The starting design is an 82-residue helical minibinder against chorismate mutase from Halomonadaceae. All structures and binding effects described here are predicted by computation, and none has been measured in a laboratory.

Target sequence: MSLRKTLPIHSGRWLAIALALLLAGCQMQPPEPPDEDKAAIDRMLGLIDERLDVAPLVAQSKWNSGAPIEAPEREAQILDQVAEDAEAAGVDEDFARRFFEKQFEASKQIQRRLHHQWLQEGRSTFADPPDLAEEVRPVLDRLTPQLIEALADIQRIAEVEGAGRYLERRATELIQDDFDGEPRDVSIQPLVERLTP

Starting design: MEESEDEKLYRAVAKRLIEIIESKRKEGKSKKEIKKAIEHFLELVEDFKEETDPEDFEKLIEKLKRLIKALMNDEDFESEFN

Modelled complex:
């Protein structure tokens, strides 16, 4: 007892039509965002990469001092300021808060992975640690308002088809990651959630 | 003479712990602040649990507790090291 599930062969024209439809479907390309929107996405990803580059400097300072990587009071203070600045810039407050929460999380993942590696290597105190006030604070002070401006651009293009797919592809090209992609993936998660695939 | 991987880990951990405690003392930090620094350091050491034989890791932790007790005086950590 055998059941055949093949299409009838009587109509060669129907088979040719079905094949042509398959070939046409295979040649369709997914939508791409316009060049202006690609540029906005690339700018955001570059800013994220710059901010994540601060994490090794913070890790070195905390390695020397023995301070905790977790800084919930400092993070809450920054989030309150971000919420005010986002409102002033017309950016959804919850979107901005979630975005910066993920920047903190990604940074802490980098710091923890570096501390794990340095302990395993038997590394002693760094002889010339970064000066957080001179080397870190100015970078963060510059990046925060730029990131909020970039969030406004992302918010504006949220409905653009293909924006989310473009962002995910470009993140692997524009955000440096030495840790299996996990800090990078965390850092972009709120953008992926907001943007249309 | 080969040092086992567990012996290398303990030496690295003990060295770093001593450096942290001595640095905090040099800065004039309180007992509470030093205790918090030790607690945070032990959280980092805990990340190695999955990389270490469970019995060897337990021995490592017990050695560290004794080292901390010796470095901090019994009175400093007796009730709070649990």
């Amino acid at each position: 007892m055998s059941l055949r599930k093949t299409l009838p062969i009587h109509s060669g024209r129907w088979l040719a039509i079905a094949l042509a439809l398959l070939l046409a479907g295979c040649q369709m390309q997914p939508p791409e965002p316009p060049d202006e929107d690609k540029a906005a996405i690339d700018r955001m990803l570059g800013l994220i990469d710059e901010r994540l580059d601060v994490a090794p400097l913070v890790a070195q300072s905390k390695w020397n001092s023995g301070a905790p990587i977790e800084a919930p009071e400092r993070e809450a203070q920054i989030l309150d300021q971000v919420a005010e600045d986002a409102e002033a810039a017309g950016v959804d407050e919850d979107f901005a808060r979630r975005f910066f929460e993920k920047q903190f999380e990604a940074s802490k993942q980098i710091q923890r992975r570096l501390h794990h590696q340095w302990l395993q290597e038997g590394r002693s105190t760094f002889a010339d640690p970064p000066d957080l006030a001179e080397e870190v604070r100015p970078v963060l002070d510059r990046l925060t308002p730029q990131l909020i401006e970039a969030l406004a651009d992302i918010q504006r293009i949220a409905e653009v088809e293909g924006a989310g797919r473009y962002l995910e592809r470009r993140a692997t090209e524009l955000i440096q990651d030495d840790f299996d992609g996990e800090p990078r993936d965390v850092s972009i998660q709120p953008l992926v959630e907001r943007l249309t695939p | 003479m080969e040092e086992s991987e567990d012996e290398k880990l303990y030496r690295a951990v003990a060295k770093r712990l001593i450096e942290i405690i001595e640095s905090k003392r040099k800065e004039g930090k309180s007992k509470k602040e030093i205790k918090k620094a030790i607690e945070h350091f032990l959280e980092l050491v805990e990340d190695f649990k999955e990389e270490t034989d469970p019995e060897d890791f337990e021995k490592l932790i017990e050695k560290l507790k004794r080292l901390i007790k010796a470095l901090m005086n019994d009175e400093d950590f007796e009730s709070e090291f649990n």

The binder's first two helices lie across two stretches of the target, Trp63 to Ile69 and Arg112 to Thr125, each running from a helix into a loop. Binder residues Val13, Arg16, Phe41, Leu44 and Phe48 gather around the target's Leu119, and His40 rests on its Pro68. Hydrogen bonds from the binder's Lys15, Arg16, Glu19, Lys24 and Glu51 surround this patch. Each design below is built from, and compared with, the incumbent, meaning the best design so far.

## Design 1: K36E and H40N

Both mutations are in binder helix 2, where Lys36 has no steady target contact and His40 packs on the target's Pro68. The pair is predicted to strengthen binding and is carried forward. Asn40 keeps the Pro68 contact and hydrogen-bonds to the backbone of target Gly66, while binder Lys15 gains a bond to target Ser124. A small amide plausibly suits this exposed loop backbone. Glu36 makes no steady contact, but its charge reversal could also contribute.

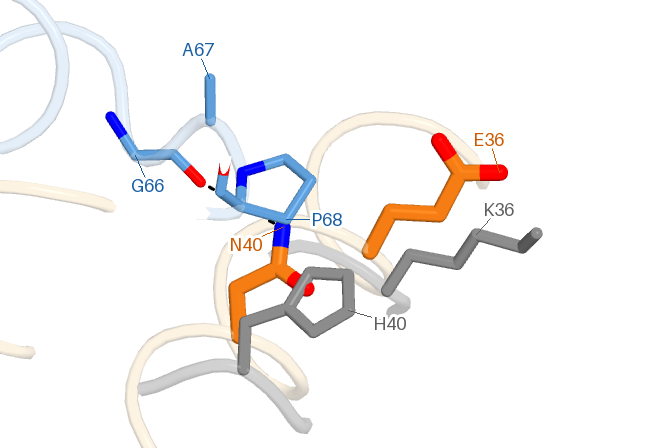
H40N and K36E near target Gly66, Ala67 and Pro68, with old side chains gray, new ones orange and target residues blue. Throughout, dashed lines are the polar contacts of just the one model drawn; a bond that most other predictions lack is treated as absent in the text.

## Design 2: D47S

Asp47, in binder helix 2, only grazes the target's His116. With serine there, predicted binding is essentially unchanged, and the incumbent stays. Ser47 does hydrogen-bond to His116, but a bond at the rim may do little more than replace one to water.

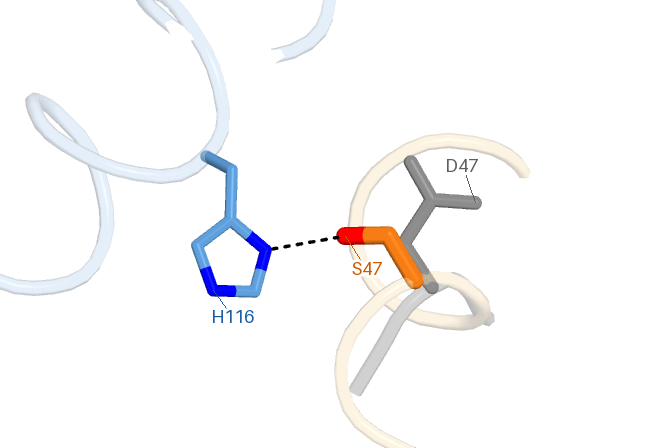
D47S beside target His116.

## Design 3: A12Y and F48Y

The binder's Ala12, in helix 1, brushes target Leu119 and Gly122, while its Phe48, in helix 2, packs on His116, Leu119 and Gln120. This design is expected to be a much weaker binder and is dropped. Tyr12 lies against target Gln120, Glu121 and Gly122, and Tyr48 retains the old packing while bonding to the His116 backbone. These added contacts do not explain the loss, and neither mutation can be singled out.

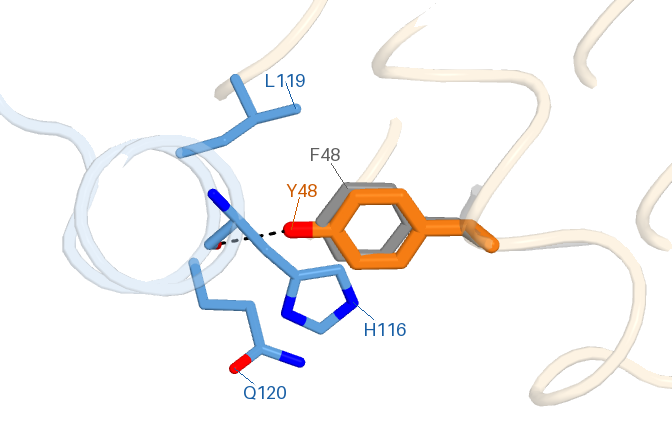
F48Y with target His116, Leu119 and Gln120.

## Design 4: R16K

Arg16, in binder helix 1, packs on target Trp63 and Leu119 and hydrogen-bonds to Thr125 and the Trp63 backbone. Predicted binding is reduced with lysine, so arginine stays. Lys16 holds both Trp63 interactions but loses Leu119 and Thr125. It probably cannot bridge as many partners as arginine's broad guanidinium group, and it offers nothing in exchange.

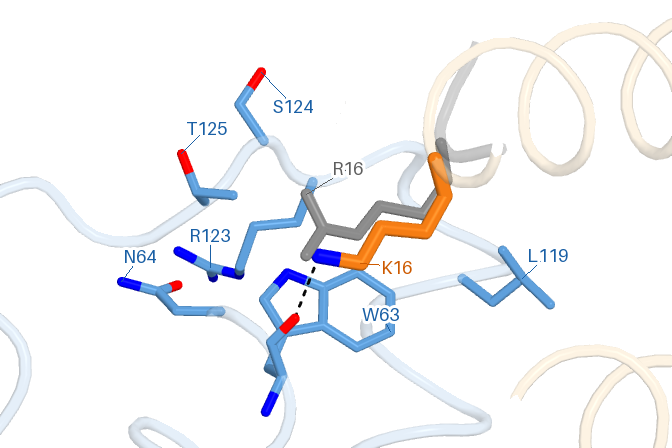
R16K among target Trp63, Asn64, Leu119 and Arg123 to Thr125.

## Design 5: I20L

Ile20, in binder helix 1, has no steady contact with the target. The mutation is predicted to strengthen binding, giving a new incumbent. Leu20 lightly touches target Asn64, Ser65 and Gly66, and binder Lys24 now packs on Ser65. Leucine branches farther from the backbone and favors helices more than isoleucine, which may help this end of the helix settle against the target.

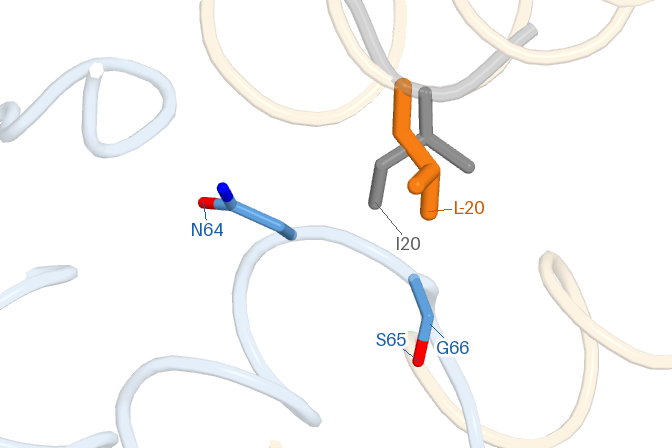
I20L next to target Asn64, Ser65 and Gly66.

## Design 6: R16K with Leu20

In the new incumbent, binder Arg16 still engages target Trp63, Leu119 and Thr125. Lysine again yields what is expected to be a weaker binder, and it is not kept. This time Lys16 preserves the Leu119 packing as well as the Trp63 interactions, leaving the uncompensated loss of the Thr125 bond as the likely common cost.

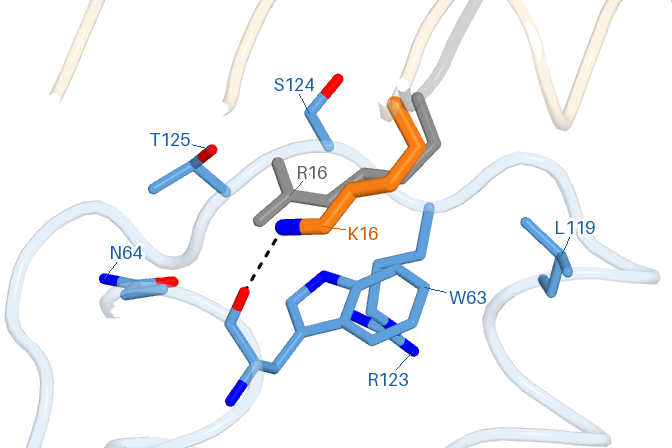
R16K with target Trp63, Asn64, Leu119 and Arg123 to Thr125.

## Design 7: L44N and F48N

In binder helix 2, Leu44 packs on target His115 and Leu119, and Phe48 on His116, Leu119 and Gln120. Predicted binding is sharply reduced, and the design is discarded. No reliable binding arrangement emerges, so new contacts cannot be assigned. Two small polar side chains probably strip away much of the hydrophobic cover over Leu119, and asparagine may also destabilize the helix.

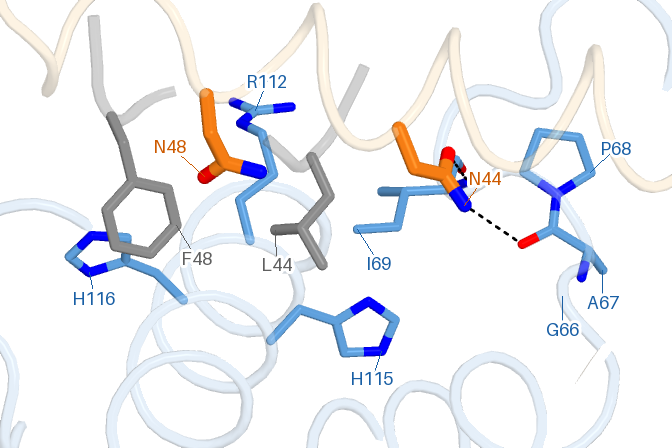
L44N and F48N with target Gly66 to Ile69, Arg112, His115 and His116.

## Design 8: R16K, E27Q and N73K

The mutation of binder Arg16, which contacts target Trp63, Leu119 and Thr125, is joined by two at residues with no steady target contact: Glu27 in helix 1 and Asn73 in a loop. Together they are predicted to weaken binding, and the incumbent stands. Lys16 keeps only Trp63, binder Lys24 stops packing on target Ser65, and Gln27 and Lys73 form no steady contacts. R16K alone could account for the result.

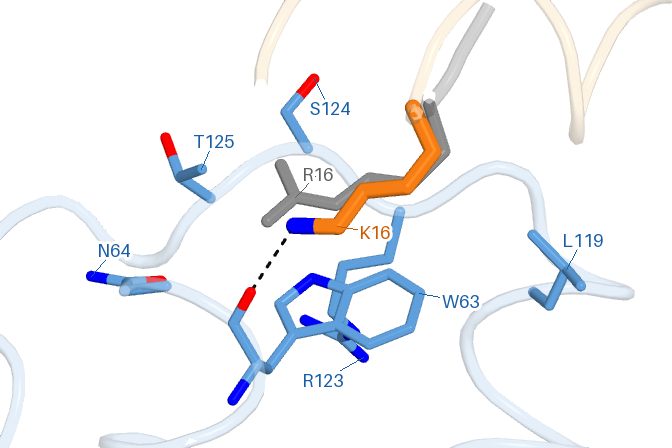
R16K shown against target Trp63, Asn64, Leu119 and Arg123 to Thr125.

## Design 9: L64I

The binder's Leu64 sits in helix 3, away from the target. Predicted binding is about the same with isoleucine, which is not adopted. Ile64 also stays clear of the interface. Binder Ala12 gains packing on target Leu119 as Arg16 loses it, a shift with no evident net effect.

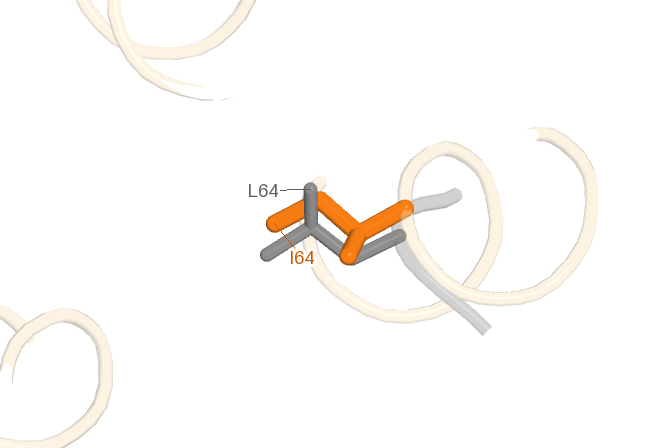
L64I, with no target residue close enough to be drawn.

## Design 10: A12V, N40I and L44H

Binder Ala12 grazes target Leu119 and Gly122, Asn40 bonds to Gly66 and packs on Pro68, and Leu44 packs on His115 and Leu119. The result is expected to be a far weaker binder and is set aside. Its placement on the target is uncertain. Isoleucine's side chain cannot make the Gly66 bond, and histidine brings polarity to the hydrophobic patch. Either could be costly, as could Val12.

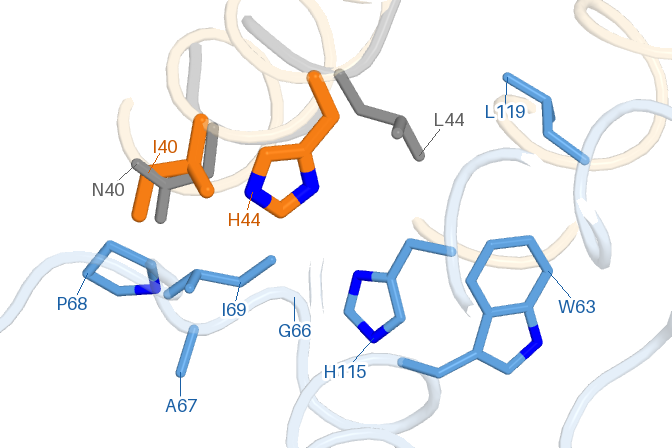
L44H and N40I laid onto the earlier design's pose, with target Trp63, Gly66 to Ile69, His115 and Leu119.

## Design 11: A12V, R16Q and L44I

All three binder residues border the target's Leu119: Ala12 lightly, Arg16 while also holding Trp63 and Thr125, and Leu44 alongside His115. The combination is predicted to weaken binding greatly and is not retained. Again there is no dependable model of the complex. Reshaping three sides of one patch may spoil the fit. A12V is shared with the previous design, but is not tested alone.

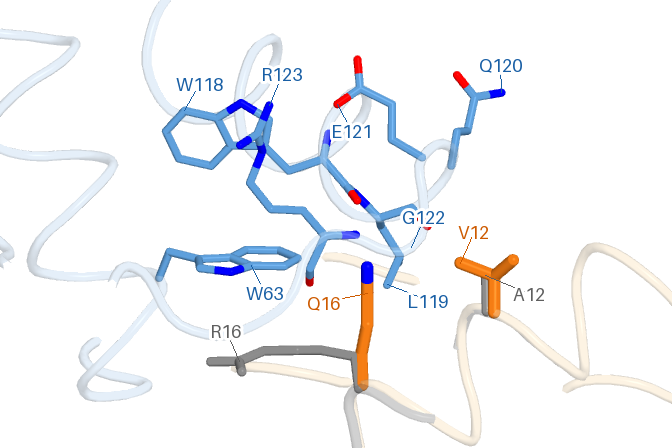
R16Q and A12V laid onto the earlier design's pose, with target Trp63 and Trp118 to Arg123.

## Design 12: A12N, R16V and A37V

Binder Ala12 skims target Leu119 and Gly122, Arg16 spans Trp63, Leu119 and Thr125, and Ala37, in helix 2, just reaches Gly66. Predicted binding is improved, and this design becomes the incumbent.

Asn12 bonds to the backbone of target Gln120 and packs on Gln120, Glu121 and Gly122. Val16 gives up arginine's hydrogen bonds but packs on Trp63, Leu119 and Gly122, and Val37 packs on Gly66. Binder Lys24 gains a bond to the target's Asn64 backbone, while binder Leu44 loses its Leu119 packing. Arginine's bonds thus appear replaceable when close packing and new bonds make up for them, although the credit belongs to the three mutations together.

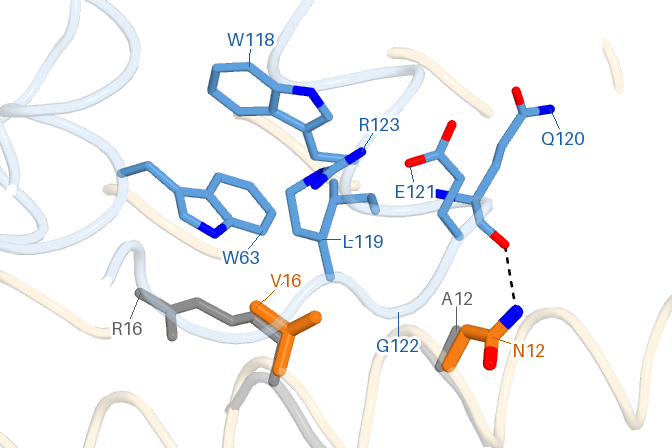
R16V and A12N with target Trp63 and Trp118 to Arg123.

## Design 13: V16E

Binder Val16 packs on target Trp63, Leu119 and Gly122. Glutamate is predicted to weaken binding substantially, so valine stays. Glu16 packs only on Trp63. Binder Asn12 comes away from target Gln120 and Glu121, and binder Lys24 loses its Asn64 bond. Asn12 does gain a bond to the target's Leu119 backbone, and binder Leu44 packs on Leu119 again. A carboxylate is probably costly to bury among nonpolar side chains and backbone carbonyls.

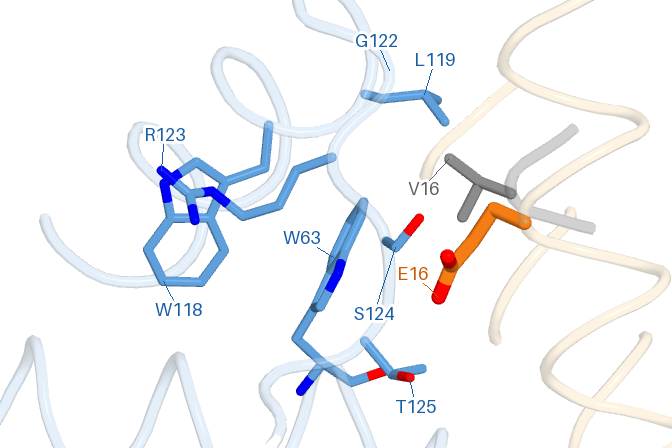
V16E with target Trp63, Trp118, Leu119 and Gly122 to Thr125.

## Design 14: K15R, N40S and D47N

Lys15, in binder helix 1, bonds to target Ser124 and the Gly122 backbone. Binder Asn40 holds Gly66 and Pro68, and Asp47 grazes Arg112 and His116. This design is expected to be a weaker binder and is passed over. Arg15 keeps only the Gly122 bond, Ser40 scarcely reaches Gly66 and Pro68, and Asn47 brushes His116. Looser holds on both target loops probably outweigh a new bond from binder Glu19 to the target's Thr125 backbone.

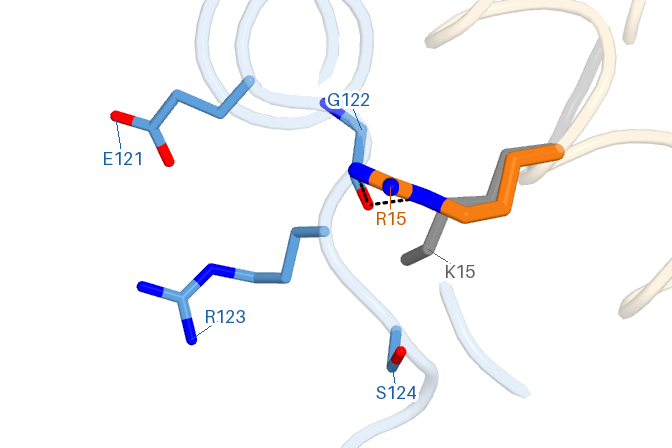
K15R beside target Glu121 to Ser124.

## Design 15: K15W and V45K

Binder Lys15 bonds to target Gly122 and Ser124, and Val45, in helix 2, lightly touches Leu119. Predicted binding is greatly reduced, leaving the incumbent in place. The variant cannot be positioned with confidence. Tryptophan is unlikely to reproduce lysine's bonds, and Lys45 would put a charge beside the hydrophobic patch, so either or both may be responsible.

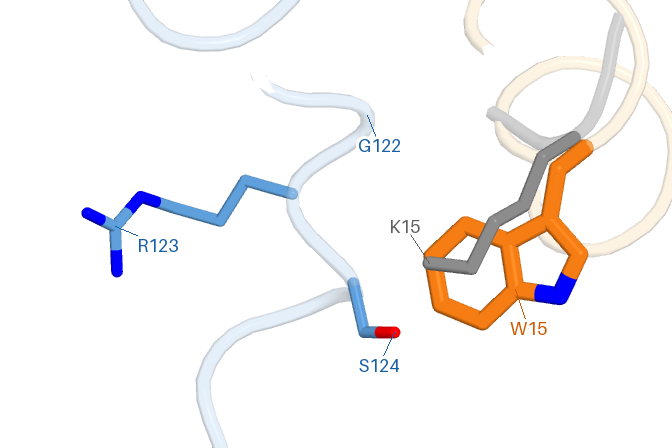
K15W laid onto the earlier design's pose, with target Gly122, Arg123 and Ser124.

## Design 16: K24L, T52I and L71V

Lys24, in binder helix 1, bonds to the backbone of target Asn64 and packs on Ser65. Binder Thr52, in a loop, and Leu71, in helix 3, have no steady target contacts. Predicted binding is effectively unchanged, and the mutations are not kept. Leu24 only grazes Ser65, and Ile52 and Val71 remain off the interface. Binder Leu20 now packs on target Gly66, which may offset the lost bond.

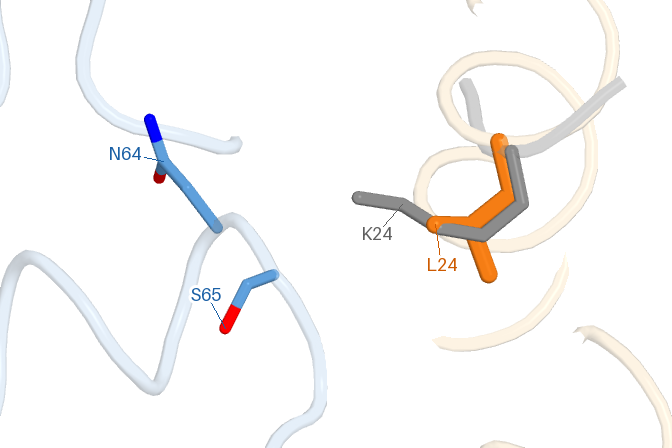
K24L beside target Asn64 and Ser65.

## The final design

Design 12 is the best overall, carrying A12N, R16V, I20L, K36E, A37V and H40N. It is expected to be a much stronger binder than the starting design, and its interface is modelled with confidence.

Final sequence: MEESEDEKLYRNVAKVLIELIESKRKEGKSKKEIKEVIENFLELVEDFKEETDPEDFEKLIEKLKRLIKALMNDEDFESEFN

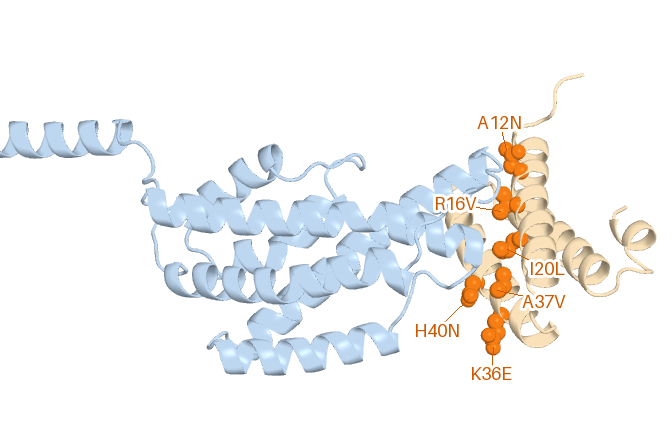
The whole final complex, with the target pale blue, the binder pale orange and side chains that differ from the start as orange spheres.

## What the target wants

The predictions favor hydrophobic cover over the target's Leu119 and its neighbors Trp63, His115 and His116, supplied by binder Val13, Val16, Phe41, Leu44 and Phe48. Position 16 does well with valine in the company of Asn12 and Val37. Otherwise, arginine is preferred there to lysine.

Around this patch, the predictions favor polar side chains that reach the target's exposed backbone: Asn12 to Gln120, Lys15 to Gly122 and Asn40 to Gly66. Binder Lys15 and Glu19 also bond to target Ser124, and Glu51 to His116. Leu20 and Val37 provide nonpolar surface near target Gly66. Binder positions 24 and 47 seem more tolerant, as do the sampled positions away from the interface.

The clearest thing to avoid is glutamate at binder position 16. Designs with polar or charged replacements at 44, 45 or 48, or without Lys15 or Asn40, also have reduced predicted binding, though those mutations are only tested in combination. An extra hydrogen bond or a larger contact area does not by itself improve the prediction.